User: How does an antibody grip a mostly helical surface where acidic side chains, which are costly to take out of water, lie beside oily ones? The target is a transglutaminase-like superfamily protein from Desulfovibrionaceae, and the binder is an antibody Fv.

Target: MFDRKPTSFESCLEAASENTRVEVVHGWIWKEEQWEAHAWCEFDDRVIDLTESRHSMPKFDFYVKFKVDPKRCKRYTRLHFFELVGDEGHFGPFDKEFFFAASSATDPLERLQ

Starting design: VH: QVQLQESGPGLVKPSETLSLTCTVSGFIVSDHHHHWVRQAPGKGLEWLGVITRSGSTTYNTPFTSRLTISVDTSKNQFSLKLSSVTAADTAVYYCARQKFGALDHWGQGTLVTVSS VL: EIVLTQSPDFQSVTPKEKVTITCRASQSVYQFLHWYQQKPDQSPKLLIKHVDELHSGIPSRFSGSGSGTDFTLTINSLEAEDAATYYCQQMFSYPFTFGQGTKLEIK

Computed backbone of the complex, before any changes:
């Protein structure tokens, strides 16, 4: 399918296909001194992100490491993810108004006042 | 109630153009992708092509030079034209709606016979 | 193009028996594999979507399983009304393709 290294959004196809109890999460991570749109799978308190590792890692560690803000995430059940991929013809983000509009709402300096 | 219905001539002469219309009701035609599928007598299902919500089309390889799928949003219809037909194009033609990533509703089908 | 090969082409079965039909893809289609039922002189009807999700209104005796390249449709306790031809379909990659069909008859 992919003749190049898949994006994190594309990698969720394999992760969700192989792991029947996951949810797909689209969010933002802090990496290399900038915010990056990113996607991964979650199962209970574990994260599966095939762009980072073949092994799951604790969700808390992933969220701390990448400064994940749950309020900037969009979650899809496994079945709903496959339905959206089939109907949209791409791997996400699917709700672009939510996903991109929320990115500027959390300036910490504005909240201190 | 979701419904799709094919219409058009049941008999087409060789070398002419087969033209069918699918009229949909219970939903807006531009809210979904729409497919054409055919079935030669006694044979299996053959996917012909799709028109997306945005109007983009993709056709099965043998039909890329002869097939046109289009949509008319004002009439809540989409259509198929297959040019230069031969006896091999004799089949039941189905229109179908895509929802939930699958073909969830199909028309009743219409037999088109290509005969001189 | 992704080829779907169904097995068997034809099966004659006794009511109340368990029936399995297989579909093998020439390459991975992930979860984008659907099953349709076509009774004589009728249009196809969506039975199962995304490998194992039963479509609304379909009896629970139907189920699906598999992943990647190997998929199975199961009918537990076959009923007379299940006499039909069954098709798998992939909607992962253009052109979308159907299996050749499996015809079930009741003895």
């Amino acid at each position: 399918m992919f003749d190049r290294k898949p994006t994190s959004f594309e990698s969720c196809l394999e992760a969700a296909s192989e792991n029947t109890r996951v949810e797909v999460v689209h969010g933002w991570i802090w990496k290399e001194e900038q915010w990056e749109a990113h996607a991964w799978c979650e199962f209970d308190d574990r994260v599966i992100d095939l762009t980072e590792s073949r092994h799951s890692m604790p969700k808390f560690d992933f969220y701390v490491k990448f400064k994940v803000d749950p309020k900037r995430c969009k979650r899809y059940t496994r079945l709903h993810f496959f339905e959206l991929v089939g109907d949209e013809g791409h791997f996400g983000p699917f709700d672009k108004e939510f996903f991109f509009a929320a990115s500027s709402a959390t300036d910490p300096l504005e909240r201190l006042q | 109630q979701v419904q799709l219905q094919e219409s058009g001539p049941g008999l087409v002469k060789p070398s002419e153009t087969l033209s069918l219309t699918c009229t949909v009701s219970g939903f807006i035609v531009s809210d979904h992708h729409h497919h054409w599928v055919r079935q030669a007598p006694g044979k299996g299902l053959e996917w012909l092509g799709v028109i997306t919500r945005s109007g983009s089309t993709t056709y099965n390889t043998p039909f890329t030079s002869r097939l046109t799928i289009s949509v008319d949003t004002s009439k809540n219809q989409f259509s198929l034209k297959l040019s230069s037909v031969t006896a091999a194009d004799t089949a039941v033609y189905y229109c179908a709606r895509q929802k939930f990533g699958a073909l969830d509703h199909w028309g009743q089908g219409t037999l088109v016979t290509v005969s001189s | 193009e992704i080829v779907l090969t169904q097995s068997p082409d034809f099966q004659s079965v006794t009511p109340k028996e368990k029936v399995t039909i297989t579909c093998r893809a020439s390459q991975s289609v992930y979860q984008f594999l659907h099953w349709y039922q076509q009774k004589p002189d009728q249009s196809p009807k969506l039975l199962i979507k995304h490998v194992d999700e039963l479509h609304s209104g379909i009896p629970s005796r139907f189920s699906g399983s598999g992943s990647g390249t190997d998929f199975t449709l199961t009918i537990n306790s076959l009923e007379a009304e299940d006499a039909a031809t069954y098709y798998c379909q992939q909607m992962f990659s253009y052109p979308f393709t159907f299996g050749q069909g499996t015809k079930l008859e009741i003895k």

Reply: The heavy chain (HC) makes mainly polar contacts around target Asp87 and Glu88, while the light chain (LC) covers target Leu13, Leu79, Phe82 and Val85. Numbering is sequential along each chain, not by an antibody scheme. All structures and binding effects here are computed and would need confirming by experiment.

User: Compare each trial with the incumbent, the best design so far. HC Gly101, in CDR-H3, hydrogen-bonds through its backbone to target Asp87. Evaluate the effect of G101Y on affinity.

Reply: Predicted affinity decreases sharply. The variant has no reliable pose, but a ring may not fit where the backbone comes so close to the target.

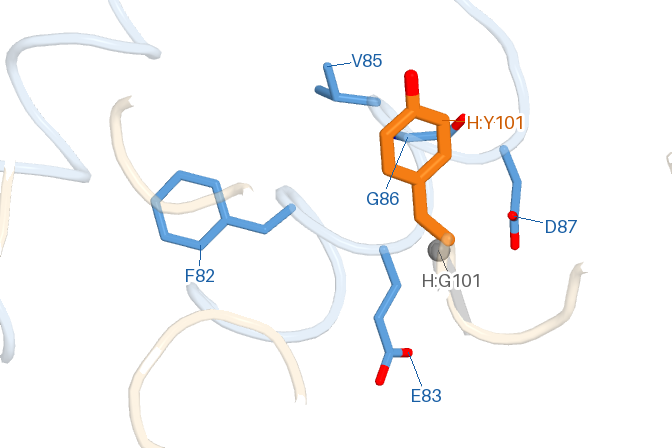
HC G101Y overlaid on the incumbent's pose, with the old residue gray, the new one orange and target residues, including Gly86 and Asp87, blue. Dashes in these pictures mark polar contacts in a single prediction; only those that persist from model to model count as bonds in the text.

User: LC Tyr30, in CDR-L1, rests against target Leu13. Is Y30K deleterious to binding?

Reply: Yes, it is predicted to be severely deleterious. Its contacts are uncertain, though a charged, flexible lysine is probably a poor substitute for a ring against leucine.

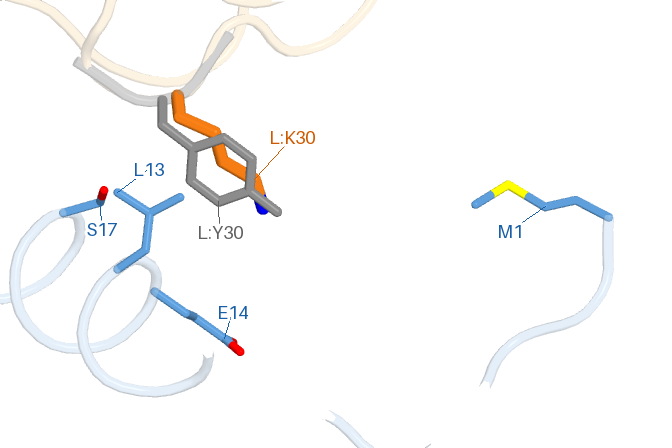
LC Y30K with target Met1, Leu13, Glu14 and Ser17.

User: LC Phe92, in CDR-L3, touches target Met1. Does F92Y do anything to binding at all?

Reply: Yes, it greatly weakens modelled binding. No dependable structure emerges to explain why an added hydroxyl costs so much.

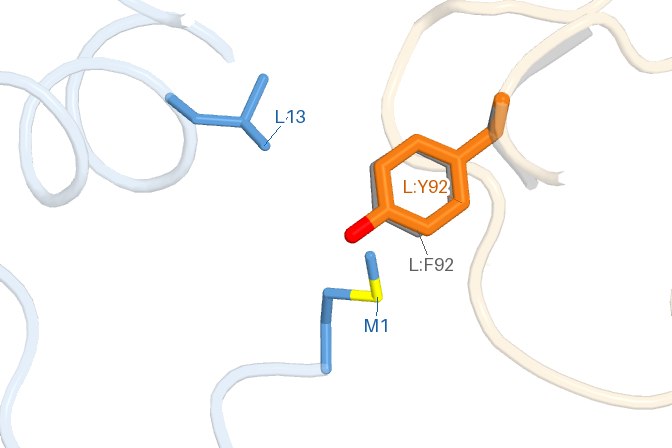
LC F92Y with target Met1 and Leu13.

User: HC Gln98, in CDR-H3, hydrogen-bonds to target Asp87 and the backbone of target Gly86. Evaluate Q98L.

Reply: Computed affinity falls steeply. The binder cannot be placed with confidence, perhaps because leucine's side chain cannot supply those hydrogen bonds.

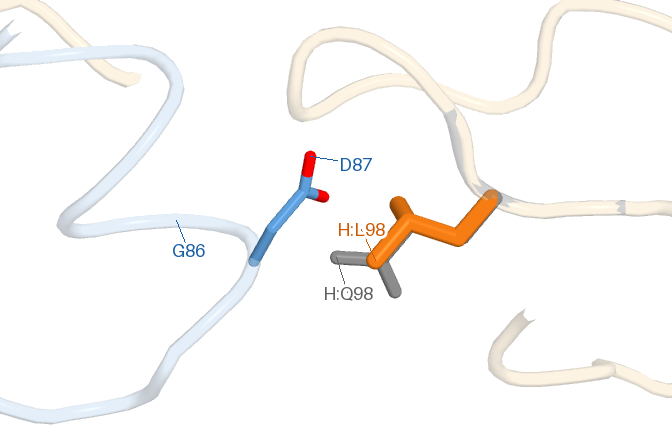
HC Q98L overlaid on the incumbent's pose, with target Gly86 and Asp87.

User: Is G101D deleterious, at the HC glycine whose backbone bonds to target Asp87?

Reply: Yes, strongly so in the prediction. The pose is unresolved, but aspartate would plausibly bring both crowding and charge repulsion to this acidic patch.

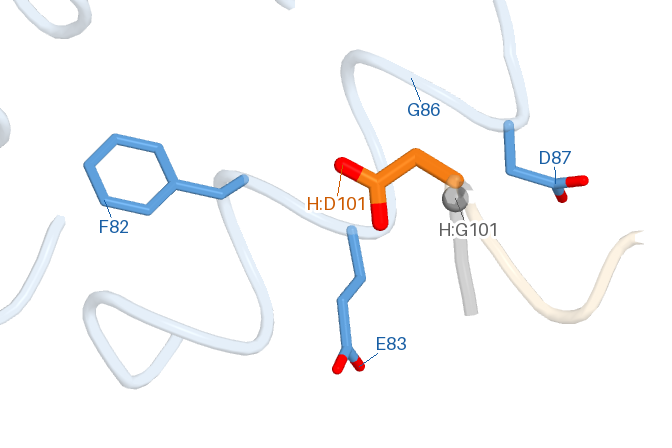
HC G101D with target Phe82, Glu83, Gly86 and Asp87.

User: LC Gln31, in CDR-L1, lies against target Ser17 and Phe82. Does Q31T do anything?

Reply: Yes, binding is expected to be far weaker. The new contacts cannot be trusted; the shorter, branched threonine may lack glutamine's reach.

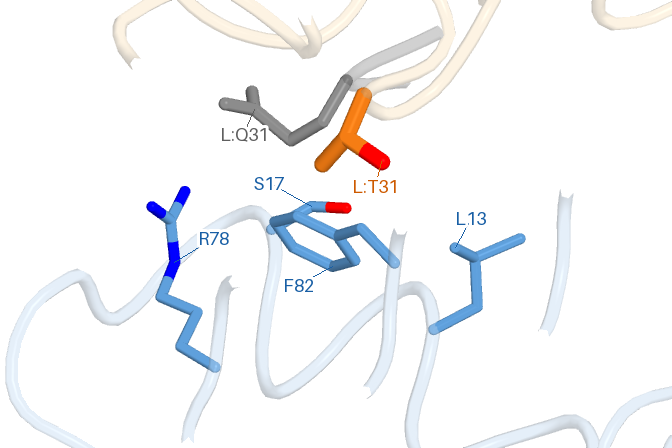
LC Q31T with target Leu13, Ser17, Arg78 and Phe82.

User: Evaluate HC G101M, which puts a flexible, uncharged side chain at the backbone contact with target Asp87.

Reply: Predicted affinity drops heavily, with no credible pose. Aromatic, acidic and flexible replacements all fare alike, suggesting a need for glycine's small size or its backbone freedom.

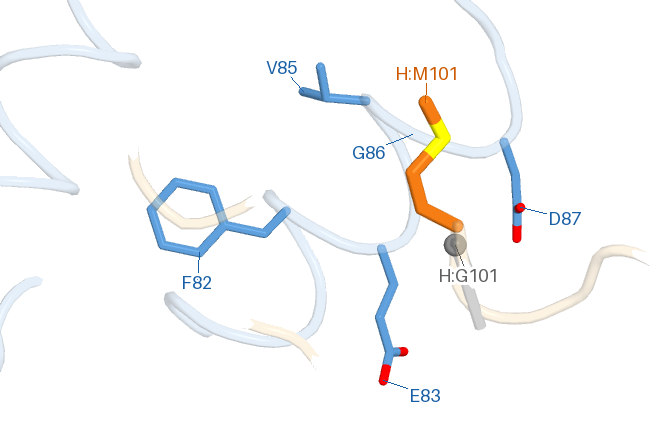
HC G101M overlaid on the incumbent's pose, with target Phe82, Gly86 and Asp87.

User: HC Lys99, in CDR-H3, only grazes target Asp87. Is K99R deleterious?

Reply: No, it is predicted to be neutral, and the incumbent keeps lysine. Arginine makes the same glancing contact, so there is probably little to gain from swapping positive side chains here.

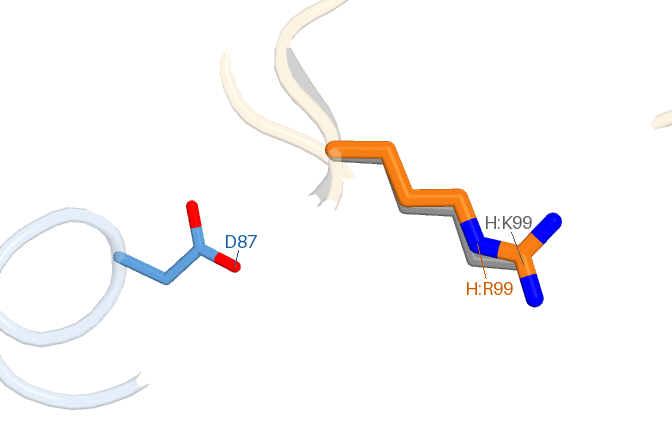
HC K99R with target Asp87.

User: Does Q98K do anything, replacing the HC glutamine that bonds to target Gly86 and Asp87?

Reply: Yes, it weakens computed binding drastically and leaves the pose in doubt. Positive charge beside an aspartate is apparently not enough. Like leucine, lysine lacks the amide that can both donate and accept hydrogen bonds.

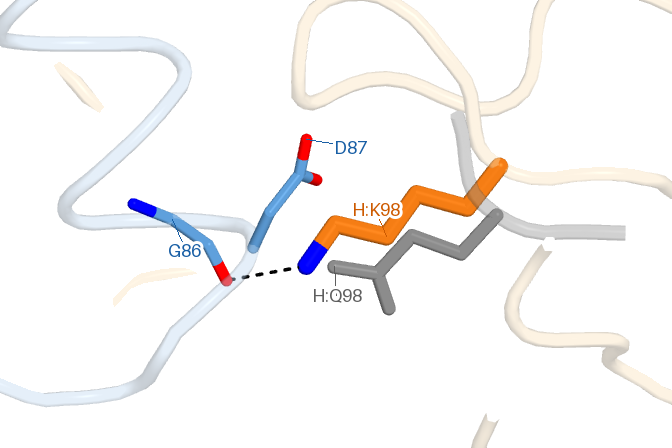
HC Q98K with target Gly86 and Asp87.

User: Evaluate LC Q31F, which sets a ring where glutamine meets target Ser17 and Phe82.

Reply: Modelled affinity decreases greatly. No clear arrangement results, and the rigid ring may be too bulky, despite having a target phenylalanine nearby.

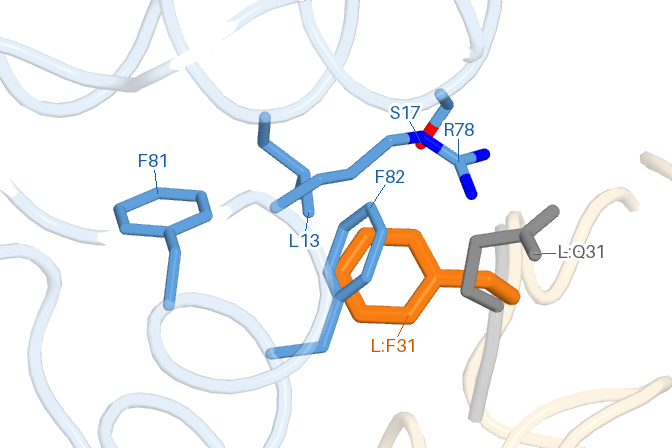
LC Q31F overlaid on the incumbent's pose, with target Ser17, Arg78, Phe81 and Phe82.

User: LC Glu53, in CDR-L2, sits against target Leu79. Is E53V deleterious?

Reply: No, it is predicted to be advantageous, and this variant becomes the incumbent. Valine keeps the contact with target Leu79, while framework residue LC Lys49 gains a salt bridge to target Glu83. A nonpolar side chain likely suits leucine better, and removing the acid may free the lysine to pair with the target.

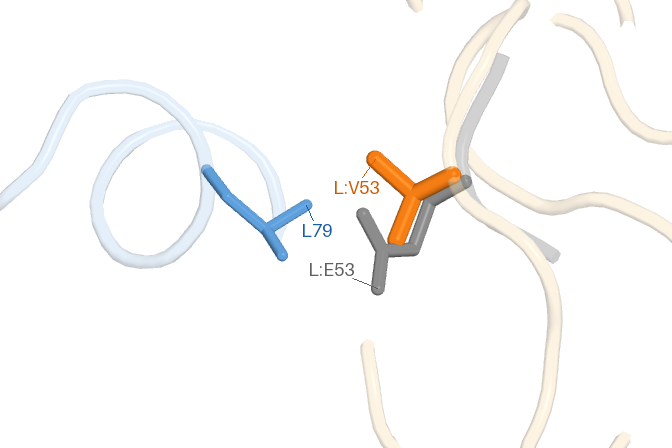
LC E53V with target Leu79.

User: HC Arg53, in CDR-H2, forms a salt bridge with target Glu88. Does R53K do anything at all?

Reply: Not really; predicted binding is about the same, so arginine stays. Lysine makes the salt bridge too, which suggests that charge matters more than shape here.

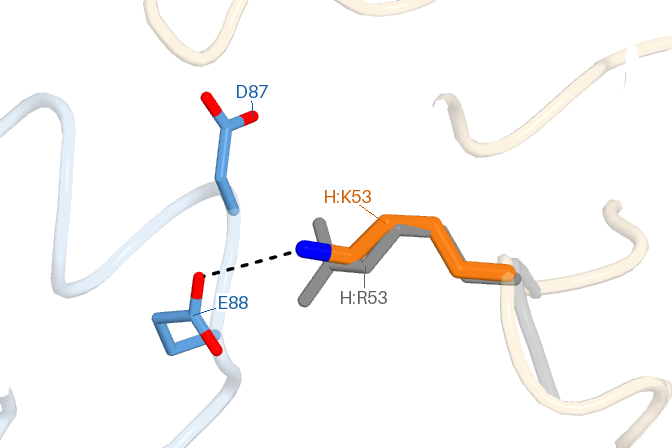
HC R53K with target Asp87 and Glu88.

User: With LC Val53 in place, HC Gly101 still bonds through its backbone to target Asp87. Evaluate G101Y on this background.

Reply: Expected affinity again decreases sharply, without a settled pose. The LC change seems to do nothing to make room for a side chain here.

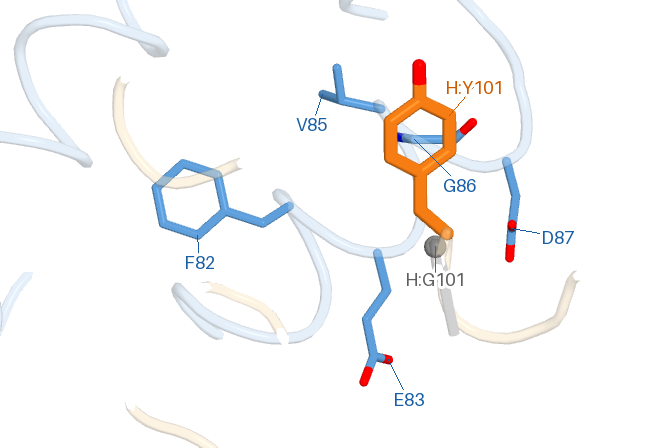
HC G101Y overlaid on the incumbent's pose, with target Phe82, Glu83, Val85, Gly86 and Asp87.

User: LC Gln31 now touches target Arg78 as well as Ser17 and Phe82. Is Q31Y deleterious?

Reply: Yes, the computed loss is large, and tyrosine's placement is uncertain. Together with threonine and phenylalanine, it points to a site that suits a long, slim, polar side chain.

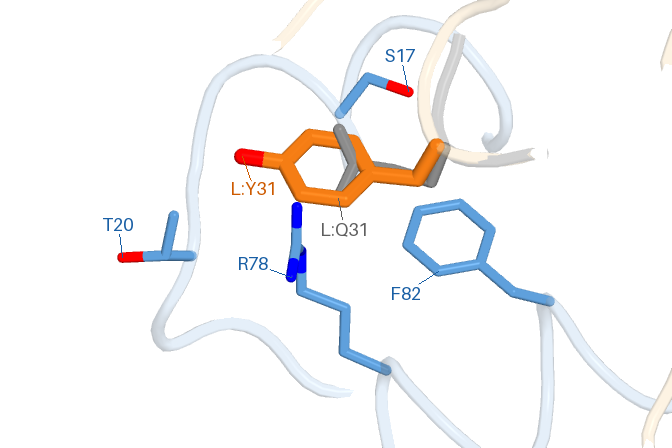
LC Q31Y with target Ser17, Thr20, Arg78 and Phe82.

User: LC Phe32, in CDR-L1, nestles among target Leu13, Phe82 and Val85. Does F32I affect binding?

Reply: Yes, it weakens predicted binding. Isoleucine reaches only target Val85, and the salt bridge from LC Lys49 to target Glu83 is lost. Spanning this patch probably takes the breadth of a ring as well as an oily surface.

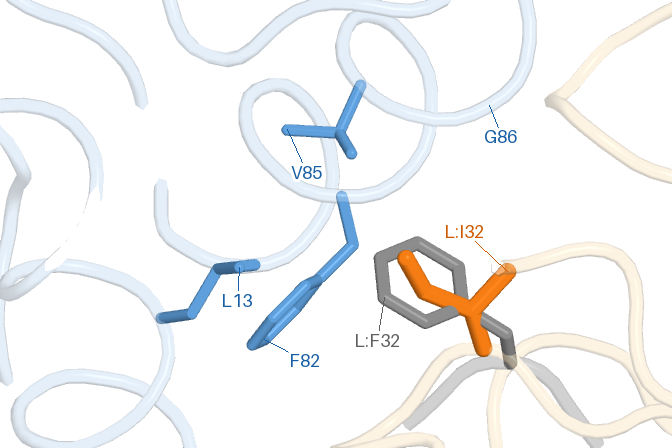
LC F32I with target Leu13, Phe82, Val85 and Gly86.

User: HC His33, in CDR-H1, hydrogen-bonds to the backbone of target Asp87. Evaluate H33R.

Reply: Predicted affinity increases, and the change joins LC E53V in the incumbent. Arginine bonds to the backbones of target Asp87 and Glu88 and leans on that aspartate, although the LC Lys49 salt bridge disappears. Its long, positive side chain likely suits the carbonyl oxygens exposed at this helix end.

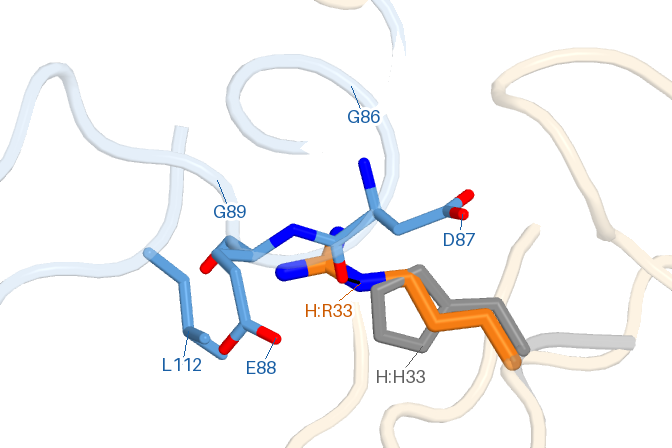
HC H33R with target Gly86, Asp87, Glu88 and Gly89.

User: Is F32D deleterious, at the LC phenylalanine covering target Leu13, Phe82 and Val85?

Reply: Yes, modelled binding is far worse, with no trustworthy pose. Aspartate gives up the ring, as isoleucine does, and presumably adds the cost of pressing a charge against nonpolar residues.

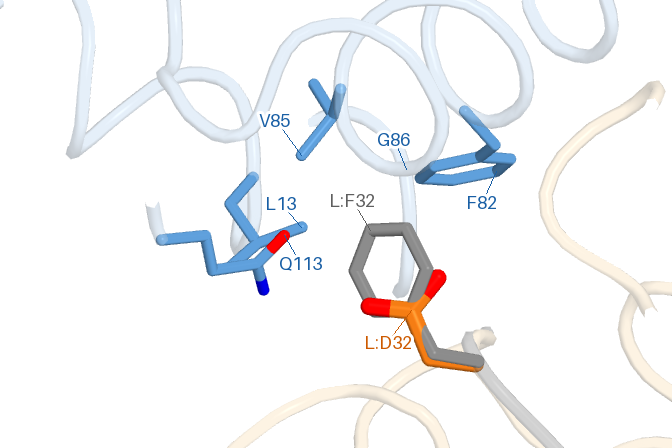
LC F32D overlaid on the incumbent's pose, with target Leu13, Phe82 and Val85.

User: HC Phe100, in CDR-H3, rests on target Glu83 and bonds through its backbone to target Asp87. Does F100G do anything?

Reply: Yes, it strengthens predicted binding and is carried into the incumbent. Glycine keeps the backbone bond but loses the contact with target Glu83, which regains its salt bridge to LC Lys49. The ring may be a poor neighbor for that acid, or glycine may let the loop settle more comfortably.

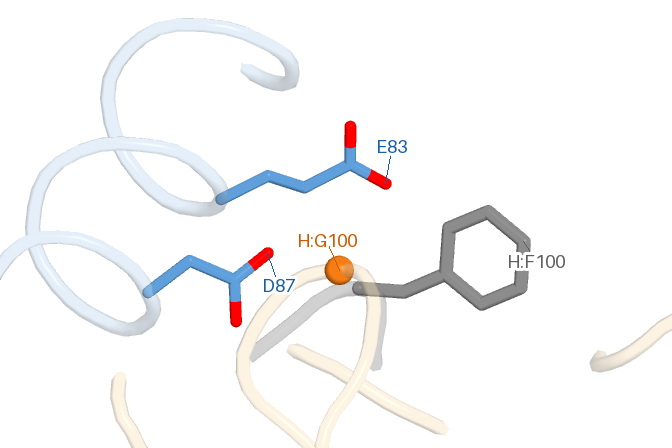
HC F100G with target Glu83 and Asp87.

User: Which design ranks highest overall?

Reply: The one carrying LC E53V + HC H33R + HC F100G, which is predicted to bind far better than the start.

Its sequence: VH: QVQLQESGPGLVKPSETLSLTCTVSGFIVSDHRHHWVRQAPGKGLEWLGVITRSGSTTYNTPFTSRLTISVDTSKNQFSLKLSSVTAADTAVYYCARQKGGALDHWGQGTLVTVSS VL: EIVLTQSPDFQSVTPKEKVTITCRASQSVYQFLHWYQQKPDQSPKLLIKHVDVLHSGIPSRFSGSGSGTDFTLTINSLEAEDAATYYCQQMFSYPFTFGQGTKLEIK

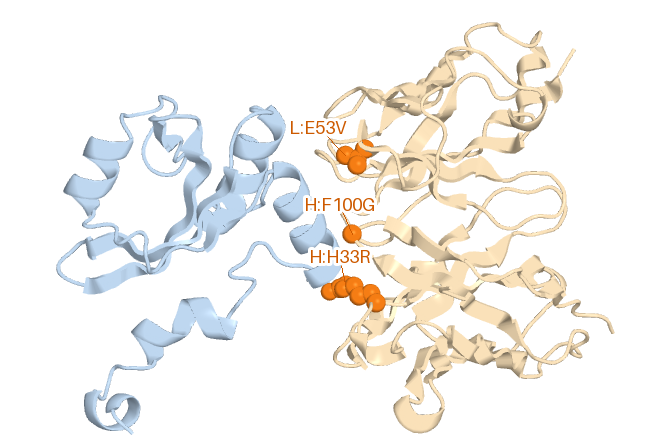
The whole final complex, with the target pale blue, the binder pale orange and the side chains that differ from the start as orange spheres.

User: What does this target want from a binder?

Reply: At the acidic helix end, target Gly86 to Glu88, the predictions favor well-placed hydrogen bonds: from HC Arg33, the amide of HC Gln98, and the backbones of HC Gly100 and Gly101. Either arginine or lysine at HC position 53 can pair with target Glu88.

On the oily patch, they favor aromatic rings. LC Phe32 spans target Leu13, Phe82 and Val85, while LC Tyr30 and Phe92 both meet target Leu13 in the final model. Around them, slim LC Gln31 fits against target Ser17, Arg78 and Phe82, and nonpolar LC Val53 covers target Leu79. LC His50 lies over target Leu79, Phe82 and Glu83, and LC Lys49 pairs with that glutamate, though no trial varies either position.

The predictions argue against adding a side chain at HC Gly101, replacing HC Gln98 or LC Gln31, trading the LC Tyr30 or Phe32 ring for a charge, shrinking LC Phe32, or adding a hydroxyl to LC Phe92. They also prefer glycine to phenylalanine at HC position 100, so a side chain that touches the target is not always worth keeping.